Side-chain substitutions in a minibinder against ribosomal protein bL9

The target is large ribosomal subunit protein bL9 from Dichelobacter nodosus.

Target sequence: MEIILLDRVHGLGSLGDKVRVKSGYARNYLIPNGKATEAIPSKIAEFEARRKELEEKQAQRLAASAQRAESLNGKILTVFAKAGDEGKLFGSVGTQQIVAAAEQQGLQLERQEVMMPHGTIRELGEYVVDLKLYGDIEAQVTVRVVVAE

Starting binder sequence: NDDEDEGELTEGQIEELEILERKRQLLAKAAIFLLRAGEISRRVIMELFRIAQKIKRAVLRGRVRRARRLMRKLMEAFEENGLGEDAEEALRQ

Co-folded model of the target and the binder:
């Protein structure tokens, strides 16, 4: 009996694989437990259509992420902050301030996409900040922290 | 000379950086088109974009020799993924 796997089954294969098994194994275990479906033309077509649709949707999301990375990469985000002696900030510049600066420049950016592995910015200056978008697509912006009047 | 990468840029070096940036944009657009058409995978677009983003940074920092080297690496990555003709067509745009 030929079946299509709906999940990984150790010793048989992965999602979408068509395999031949004894009919008792398929009818009494694999199919009832949602591990497989019968590999008849209607079920094969149904499975392929669903998989293709999901793959197309994922490709579109990834392409949109790549396009957004292109618009973000190399942008300068200006953040105004109060600073004291020697350019030390009274507060700090973190992901929230960077996202706010991006919004004021008409750029779409979410806090979770901003990577600050060394913590917040505490001095005036220019800082290269890494972004990680959907699908692990990367970009970089320059955060320019300048003194507020 | 190392000072060429960190010093004041000549007009010729500025022109080269502009050309390299234009090429990077064309190749990035081609990669996005191929991804949208379903002709390359997530792994491939991530590989190509990682190099392309490094070129952008090198161009913005005036690093002519680094940008040139990274452009060669980007072209090699296209070729290694069977996209050599797609890359060449994109650059004819």
């Amino acid at each position: 009996m030929e079946i299509i796997l709906l999940d990984r089954v150790h010793g048989l294969g992965s999602l979408g694989d068509k395999v031949r098994v004894k009919s008792g194994y398929a009818r009494n275990y694999l199919i009832p437990n949602g591990k497989a479906t019968e590999a008849i033309p209607s079920k094969i077509a149904e499975f392929e259509a669903r998989r293709k649709e999901l793959e197309e949707k994922q490709a579109q999301r990834l392409a949109a992420s790549a396009q957004r990375a292109e618009s973000l990469n190399g942008k300068i985000l200006t953040v105004f902050a109060k600073a004291g002696d020697e350019g030390k900030l009274f507060g700090s510049v973190g992901t929230q301030q960077i996202v706010a600066a991006a919004e004021q420049q008409g750029l779409q950016l979410e806090r979770q996409e901003v990577m600050m592995p060394h913590g917040t910015i505490r001095e005036l200056g220019e800082y290269v900040v890494d972004l990680k978008l959907y699908g692990d697509i990367e970009a970089q912006v320059t955060v320019r922290v300048v003194v507020a009047e | 000379n190392d000072d060429e990468d960190e010093g004041e840029l000549t007009e010729g070096q500025i022109e080269e950086l502009e050309i390299l940036e234009r090429k990077r944009q064309l190749l990035a657009k081609a990669a996005i088109f191929l991804l949208r058409a379903g002709e390359i995978s997530r792994r491939v677009i991530m590989e190509l974009f990682r190099i392309a983003q490094k070129i952008k940074r090198a161009v913005l920092r005036g690093r002519v020799r680094r940008a040139r080297r990274l452009m060669r690496k980007l072209m090699e990555a296209f070729e290694e993924n069977g996209l050599g003709e797609d890359a060449e067509e994109a650059l004819r745009q």

Every effect described here rests on a computed assessment of a predicted interface, so neither the structures nor the outcomes are measurements.

We first assess the R42Q variant, whose predicted binding is stronger than that of the starting design. The start, with Arg42 in its second helix, cannot be placed reliably on the target. Gln42 hydrogen-bonds to the target's Gln58 and lies against both Gln58 and Leu62 on a target helix. A shorter, neutral side chain plausibly suits this partly polar, partly hydrophobic spot better than arginine does. This variant becomes the current lead.

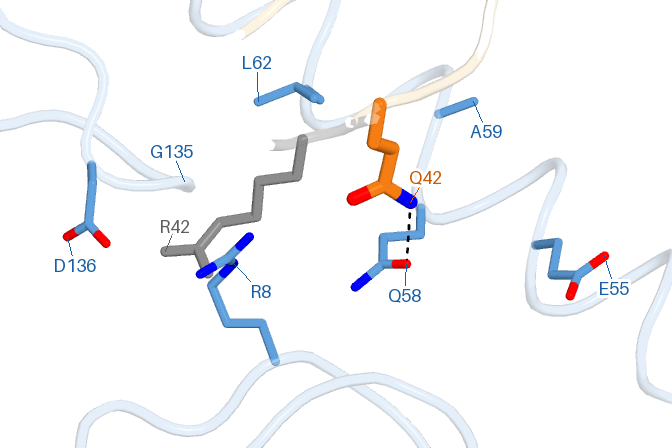
R42Q, with the old side chain in gray, the new one in orange, and target residues including Glu55, Gln58 and Leu62 in blue. Dashes in these pictures mark polar contacts in a single prediction; the text follows the consensus of the predictions, so the two can differ.

As a result of Q42Y and Q53S together, much predicted affinity is lost. In the current lead, the binder's Gln42 and Gln53, both on helix 2, hydrogen-bond to the target's Gln58 and Asn73 respectively. The variant has no dependable binding mode. Tyrosine may be too bulky and serine too short to keep those bonds, but their effects cannot be separated. Both glutamines stay.

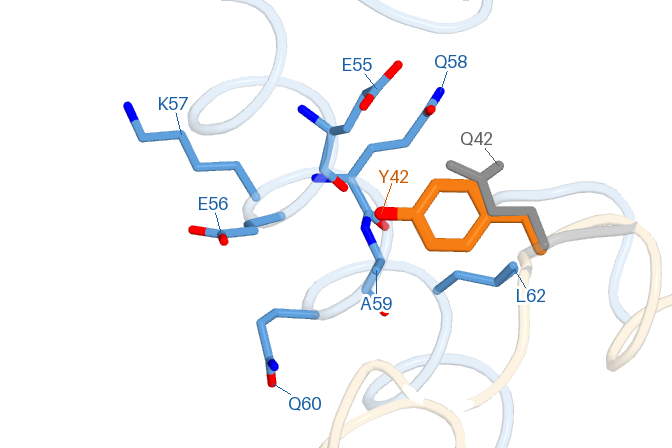
Q42Y, overlaid on the earlier design's pose, near target residues Glu55, Gln58 and Leu62.

If R36L and K56A were made, binding would probably be improved. On binder helix 1, Arg36 hydrogen-bonds to the target's Gln60 and touches its Ala63, whereas Leu36 simply rests against both. On helix 2, Lys56 leans on the target's Asn73, while Ala56 only grazes Asn73 and Gln140. The binder's Gln53 also gains a hydrogen bond to the target's Glu70. Shedding two long, flexible side chains may let the surfaces settle together, though neither substitution can take the credit alone. Both enter the current lead.

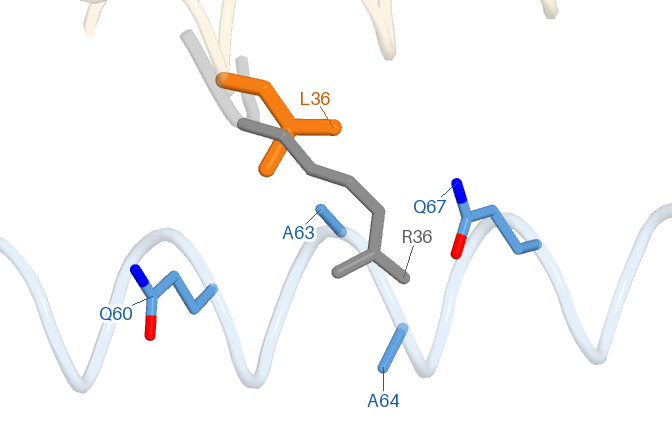
R36L beside target residues Gln60, Ala63, Ala64 and Gln67.

Here R24H is examined, and modelled binding is greatly diminished by it. Arg24, on binder helix 1, forms a salt bridge with the target's Glu70. With histidine there, no convincing complex emerges. Histidine is shorter and mostly uncharged at neutral pH, so it probably cannot sustain the ion pair. The current lead keeps Arg24.

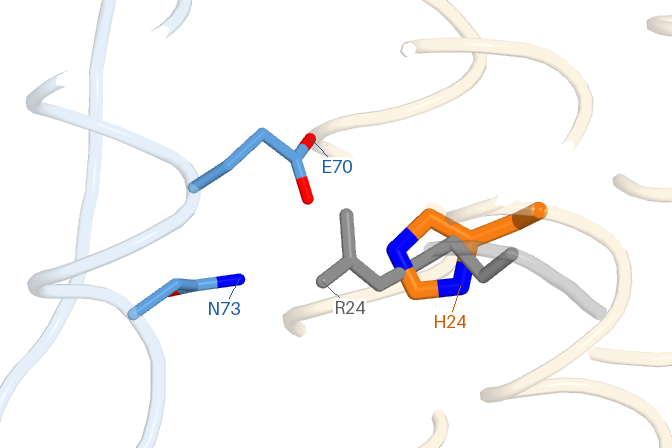
R24H with target residues Glu70 and Asn73.

The computed verdict on L35D is sharply reduced binding. Leu35, on binder helix 1, covers a hydrophobic patch formed by the target's Ala59, Leu62 and Ala63, and the aspartate variant finds no settled position. The likely reason is that a carboxylate would have to give up its water here with no partner to compensate. Leucine is retained.

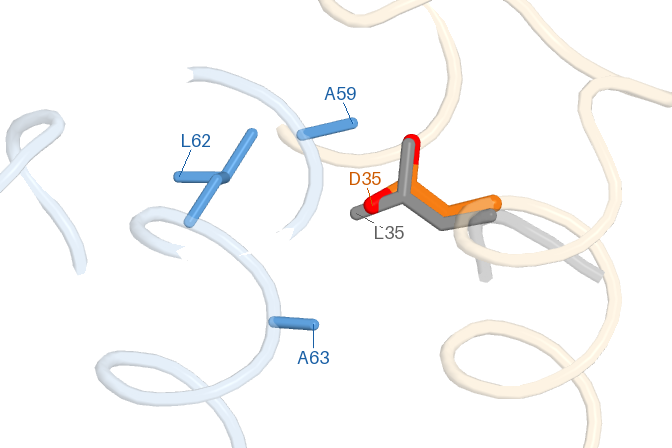
L35D, overlaid on the earlier design's pose, with target residues Ala59, Leu62 and Ala63.

A quick look at R50K suggests a roughly neutral effect on predicted binding. Neither arginine nor lysine at this helix 2 position keeps a lasting contact with the target, and the charge is conserved. Elsewhere, the binder's Phe49 picks up the target's Ile137, while the binder's Gln53 loses its bond to the target's Glu70. The current lead is unchanged.

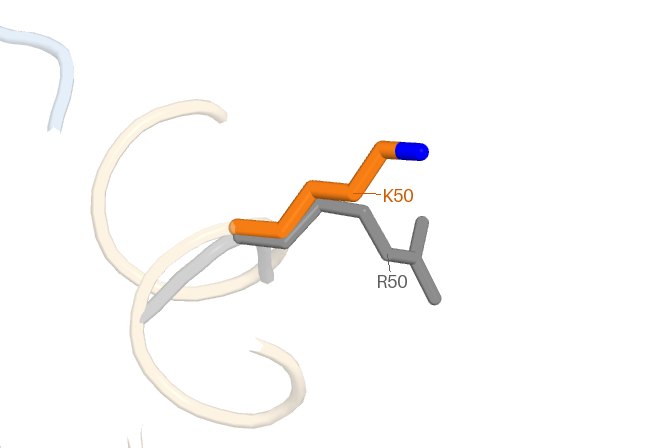
R50K, with no target residue near enough to be drawn.

The variant assessed next carries L36F and Q42M, and its predicted binding is far weaker than that of the current lead. The binder's Leu36 sits against the target's Gln60 and Ala63, and its Gln42 against the target's Gln58 and Leu62. After the substitutions, the binder's placement is uncertain. A rigid ring may crowd the target helix, or the loss of the glutamine amide may matter. Neither substitution is kept.

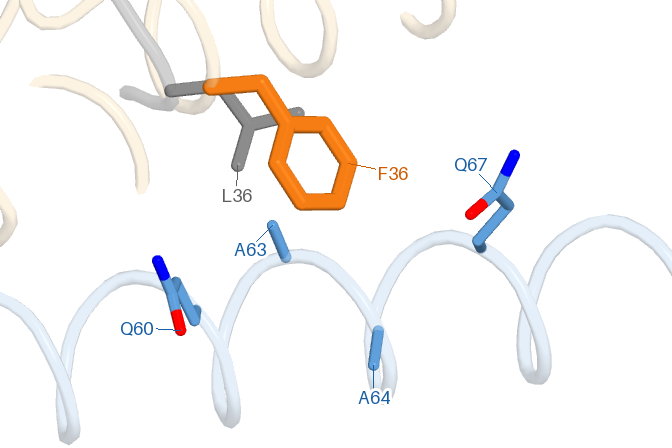
L36F facing target residues Gln60, Ala63, Ala64 and Gln67.

With R24F and F49Y, a great deal of computed affinity is lost. In the current lead, Arg24 pairs with the target's Glu70, and Phe49 on helix 2 lies over the target's Ala66 and Glu70. The variant yields no trustworthy arrangement of the two chains. Phenylalanine cannot form a salt bridge, so the R24H result makes position 24 the natural suspect, although this pair alone does not clear the tyrosine. Both are set aside.

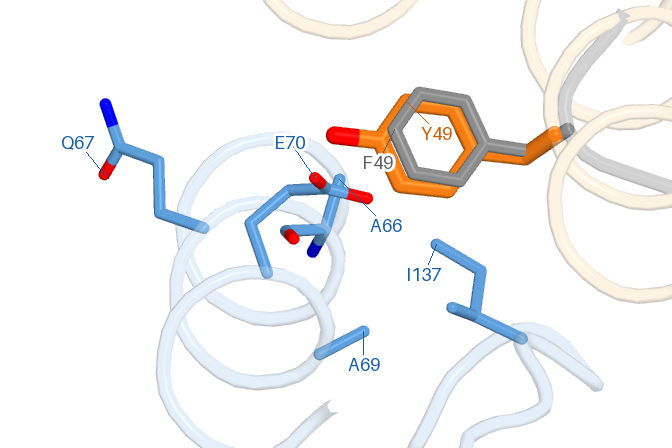
F49Y, overlaid on the earlier design's pose, among target residues Ala66, Ala69, Glu70 and Ile137.

If M46F and F49W were introduced on helix 2, binding would probably be compromised. The binder's Met46 touches the target's Arg8, and Phe46 extends this to Leu62, Gly135 and Ile137. Trp49 keeps the contacts of Phe49, adds the target's Ala69 and Ile137, and hydrogen-bonds to the backbone of its Glu138. The binder's Ile32 also reaches the target's Ala63. However, the binder's Ile45 and Gln53 let go of the target's Leu62 and Glu70 respectively. The larger rings may displace their neighbours, a reminder that added contacts need not mean a better fit. The current lead stands.

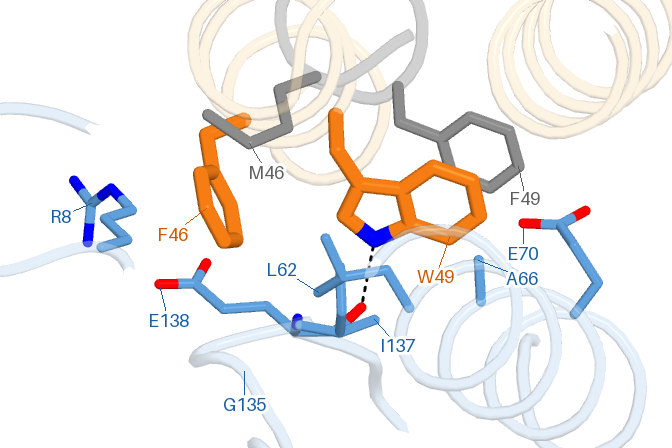
M46F and F49W with target residues including Arg8, Leu62, Ala66, Ile137 and Glu138.

Now I32L is examined, and predicted binding is much diminished by it. Ile32, on binder helix 1, meets the target's Ala66 and Gln67, whereas Leu32 meets Ala63 and Gln67. The binder's Ala28 and Phe49 both come away from the target's Glu70, and its Ile45 from the target's Leu62. The two side chains are isomers, so shape appears to matter here: moving the branch point may shift how both binder helices sit. Ile32 stays.

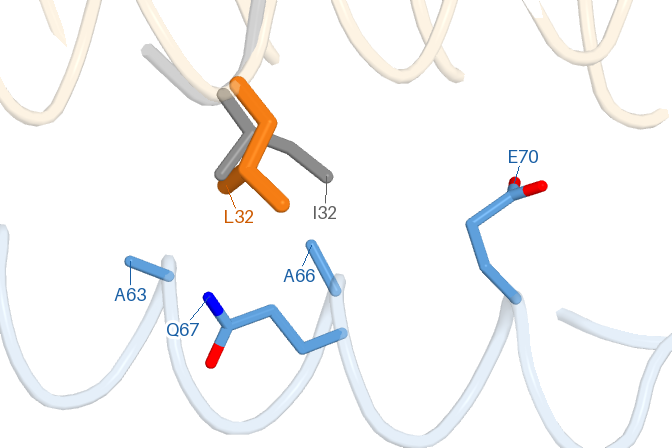
I32L against target residues Ala63, Ala66, Gln67 and Glu70.

The verdict on R24Y with I45V is heavily reduced binding in the model. The binder's Arg24 bridges to the target's Glu70, and Ile45 on helix 2 touches the target's Leu62, but the variant has no well-defined docking. Losing the positive charge is again a plausible cause, and the shorter valine may also fall short of Leu62. The pair is not carried forward.

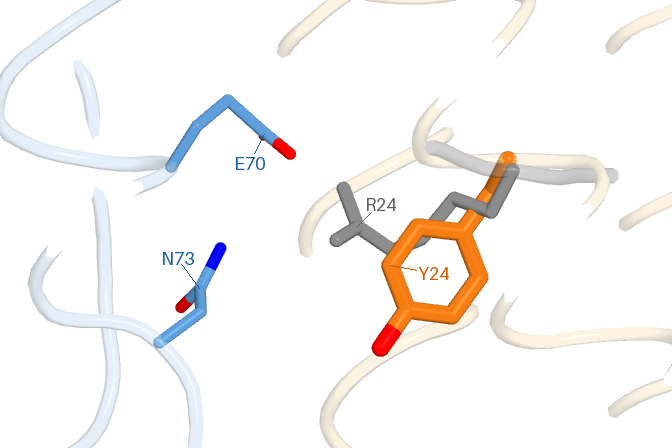
R24Y, overlaid on the earlier design's pose, with target residues Glu70 and Asn73.

On a quick pass, L60N seems to hurt predicted binding. Leu60, late in binder helix 2, rests on Val128 in a target strand, while Asn60 holds no consistent contact. The binder's Phe49 gains the target's Ile137, apparently without making up the difference. A small polar amide is probably a poor partner for valine, and the current lead keeps leucine.

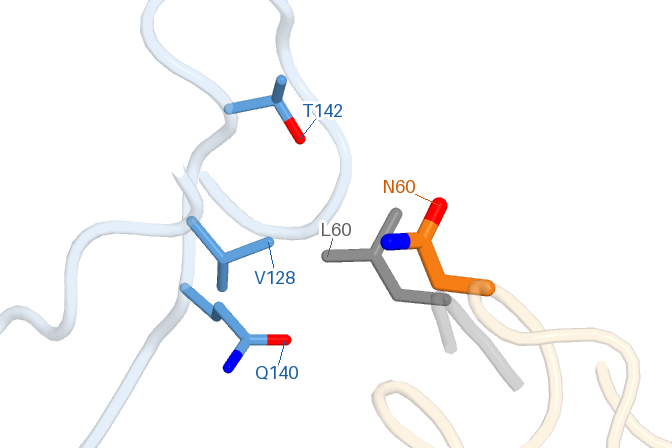
L60N near target residues Val128, Gln140 and Thr142.

For the variant combining I32F and R61P, binding is expected to be far weaker than that of the current lead. Beforehand, the binder's Ile32 fits against the target's Ala66 and Gln67, while its Arg61 has no regular partner on the target. Afterwards, the complex cannot be modelled with confidence. Phenylalanine may overfill a site already sensitive to leucine, and proline, lacking a backbone NH, may distort the end of helix 2. Neither is adopted.

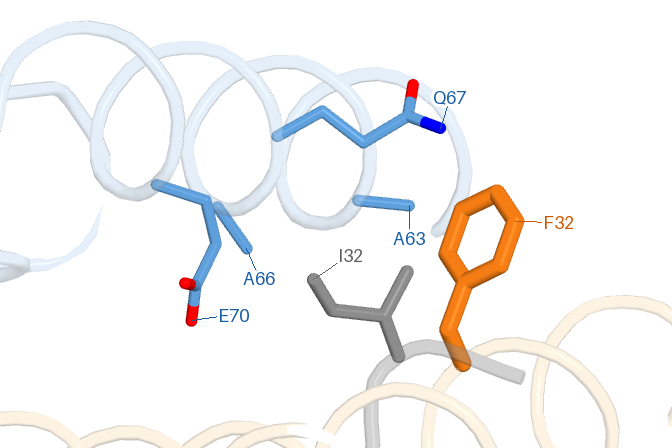
I32F with target residues Ala63, Ala66, Gln67 and Glu70.

As a result of F33A and I45F, much predicted affinity is gained. Position 33 on binder helix 1 makes no persistent target contact with either side chain. Ile45 reaches only the target's Leu62, whereas Phe45 spans Leu62 and Ala66. Nearby, the binder's Met46 gains the target's Leu62, and its Phe49 gains the target's Ala69 and Ile137, although the binder's Ala28 and Gln53 lose their contacts with the target's Glu70. Fuller hydrophobic packing around Phe45 is a reasonable explanation, but F33A could contribute indirectly. Both join the current lead.

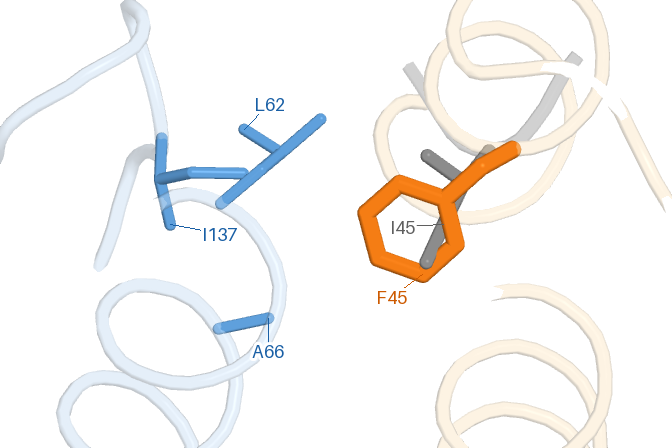
I45F with target residues Leu62, Ala66 and Ile137.

If V64A were made, binding would probably be left about as it is. This position lies on binder helix 3, and neither valine nor alanine engages the target in a sustained way, which fits the lack of effect. Val64 remains.

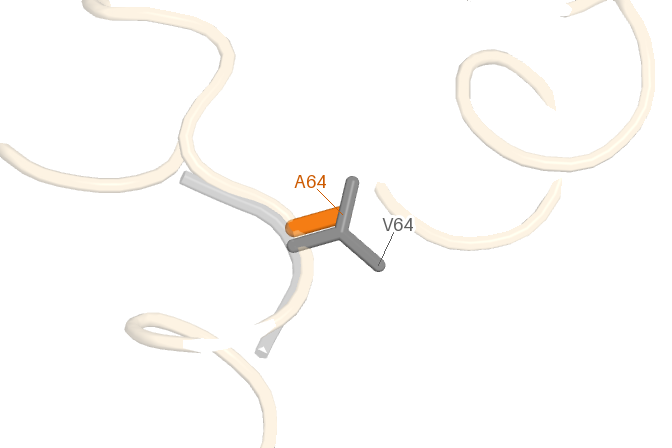
V64A, with no target residue within drawing range.

Here F49Y is examined alone, and modelled binding is essentially unaffected. The binder's Phe49 contacts the target's Ala66, Ala69, Glu70 and Ile137. Tyr49 keeps all but Ala69 and adds hydrogen bonds to Glu70 and the backbone of Ala66. Further along helix 2, the binder's Gln53, Arg57 and Arg61 lose their respective links to the target's Asn73, Asp130 and Val128, so gains and losses may cancel. This tolerance also points to R24F as the problem in the earlier pairing, though the background now differs. Phe49 is kept.

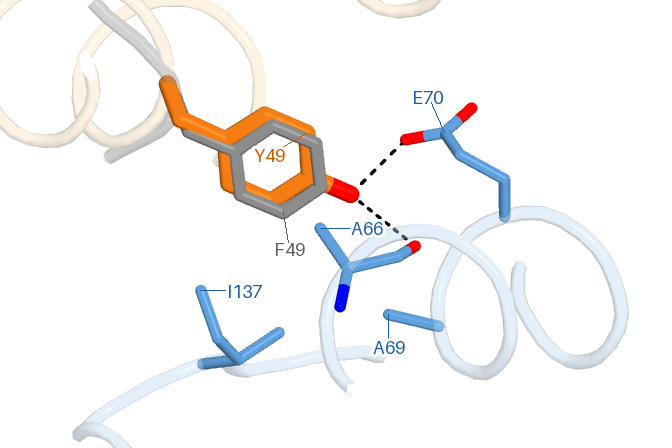
F49Y among target residues Ala66, Ala69, Glu70 and Ile137.

The best design overall carries F33A, R36L, R42Q, I45F and K56A. Its interface is modelled with confidence, and it is predicted to bind far better than the start.

Final binder sequence: NDDEDEGELTEGQIEELEILERKRQLLAKAAIALLLAGEISQRVFMELFRIAQKIARAVLRGRVRRARRLMRKLMEAFEENGLGEDAEEALRQ

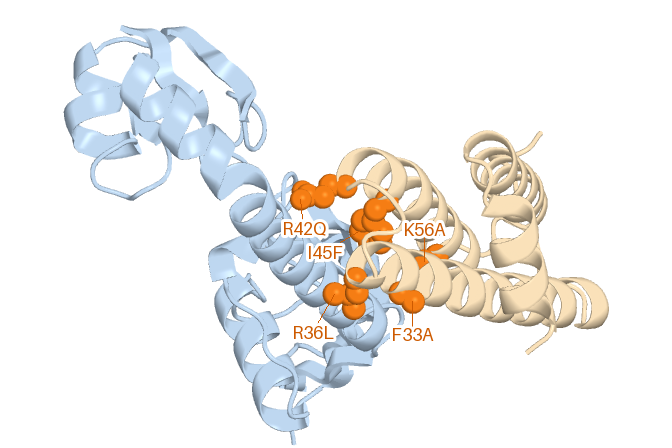
The whole final complex, with the target in pale blue, the binder in pale orange, and side chains that differ from the start as orange spheres.

Against this target, the predictions favor two binder helices that cover the hydrophobic face of the target helix from Ala59 to Ala69, together with its neighbouring Ile137. On binder helix 1, that means the particular shape of isoleucine at 32 and leucine at 35, with leucine at 36 favored alongside Ala56. On helix 2, it means phenylalanine at 45 (tested only with Ala33), methionine at 46, phenylalanine or tyrosine at 49, and a hydrophobic Leu60 to reach the target's Val128. Polar contacts surround this core: the binder's Arg24 and Arg57 pair with the target's Glu70 and Asp130, and its Gln42 and Gln53 hydrogen-bond to the target's Gln58 and Asn73.

The predictions disfavor replacing the binder's Arg24 with a neutral ring, putting aspartate at 35 or asparagine at 60, reshaping position 32, and enlarging 46 and 49 together. Tyrosine or methionine at 42, serine at 53, phenylalanine at 36, valine at 45 and proline at 61 appear only in unfavorable pairs, so they call for caution without being individually to blame. Conservative substitutions at 50 and 64, which do not engage the target, are expected to make little difference.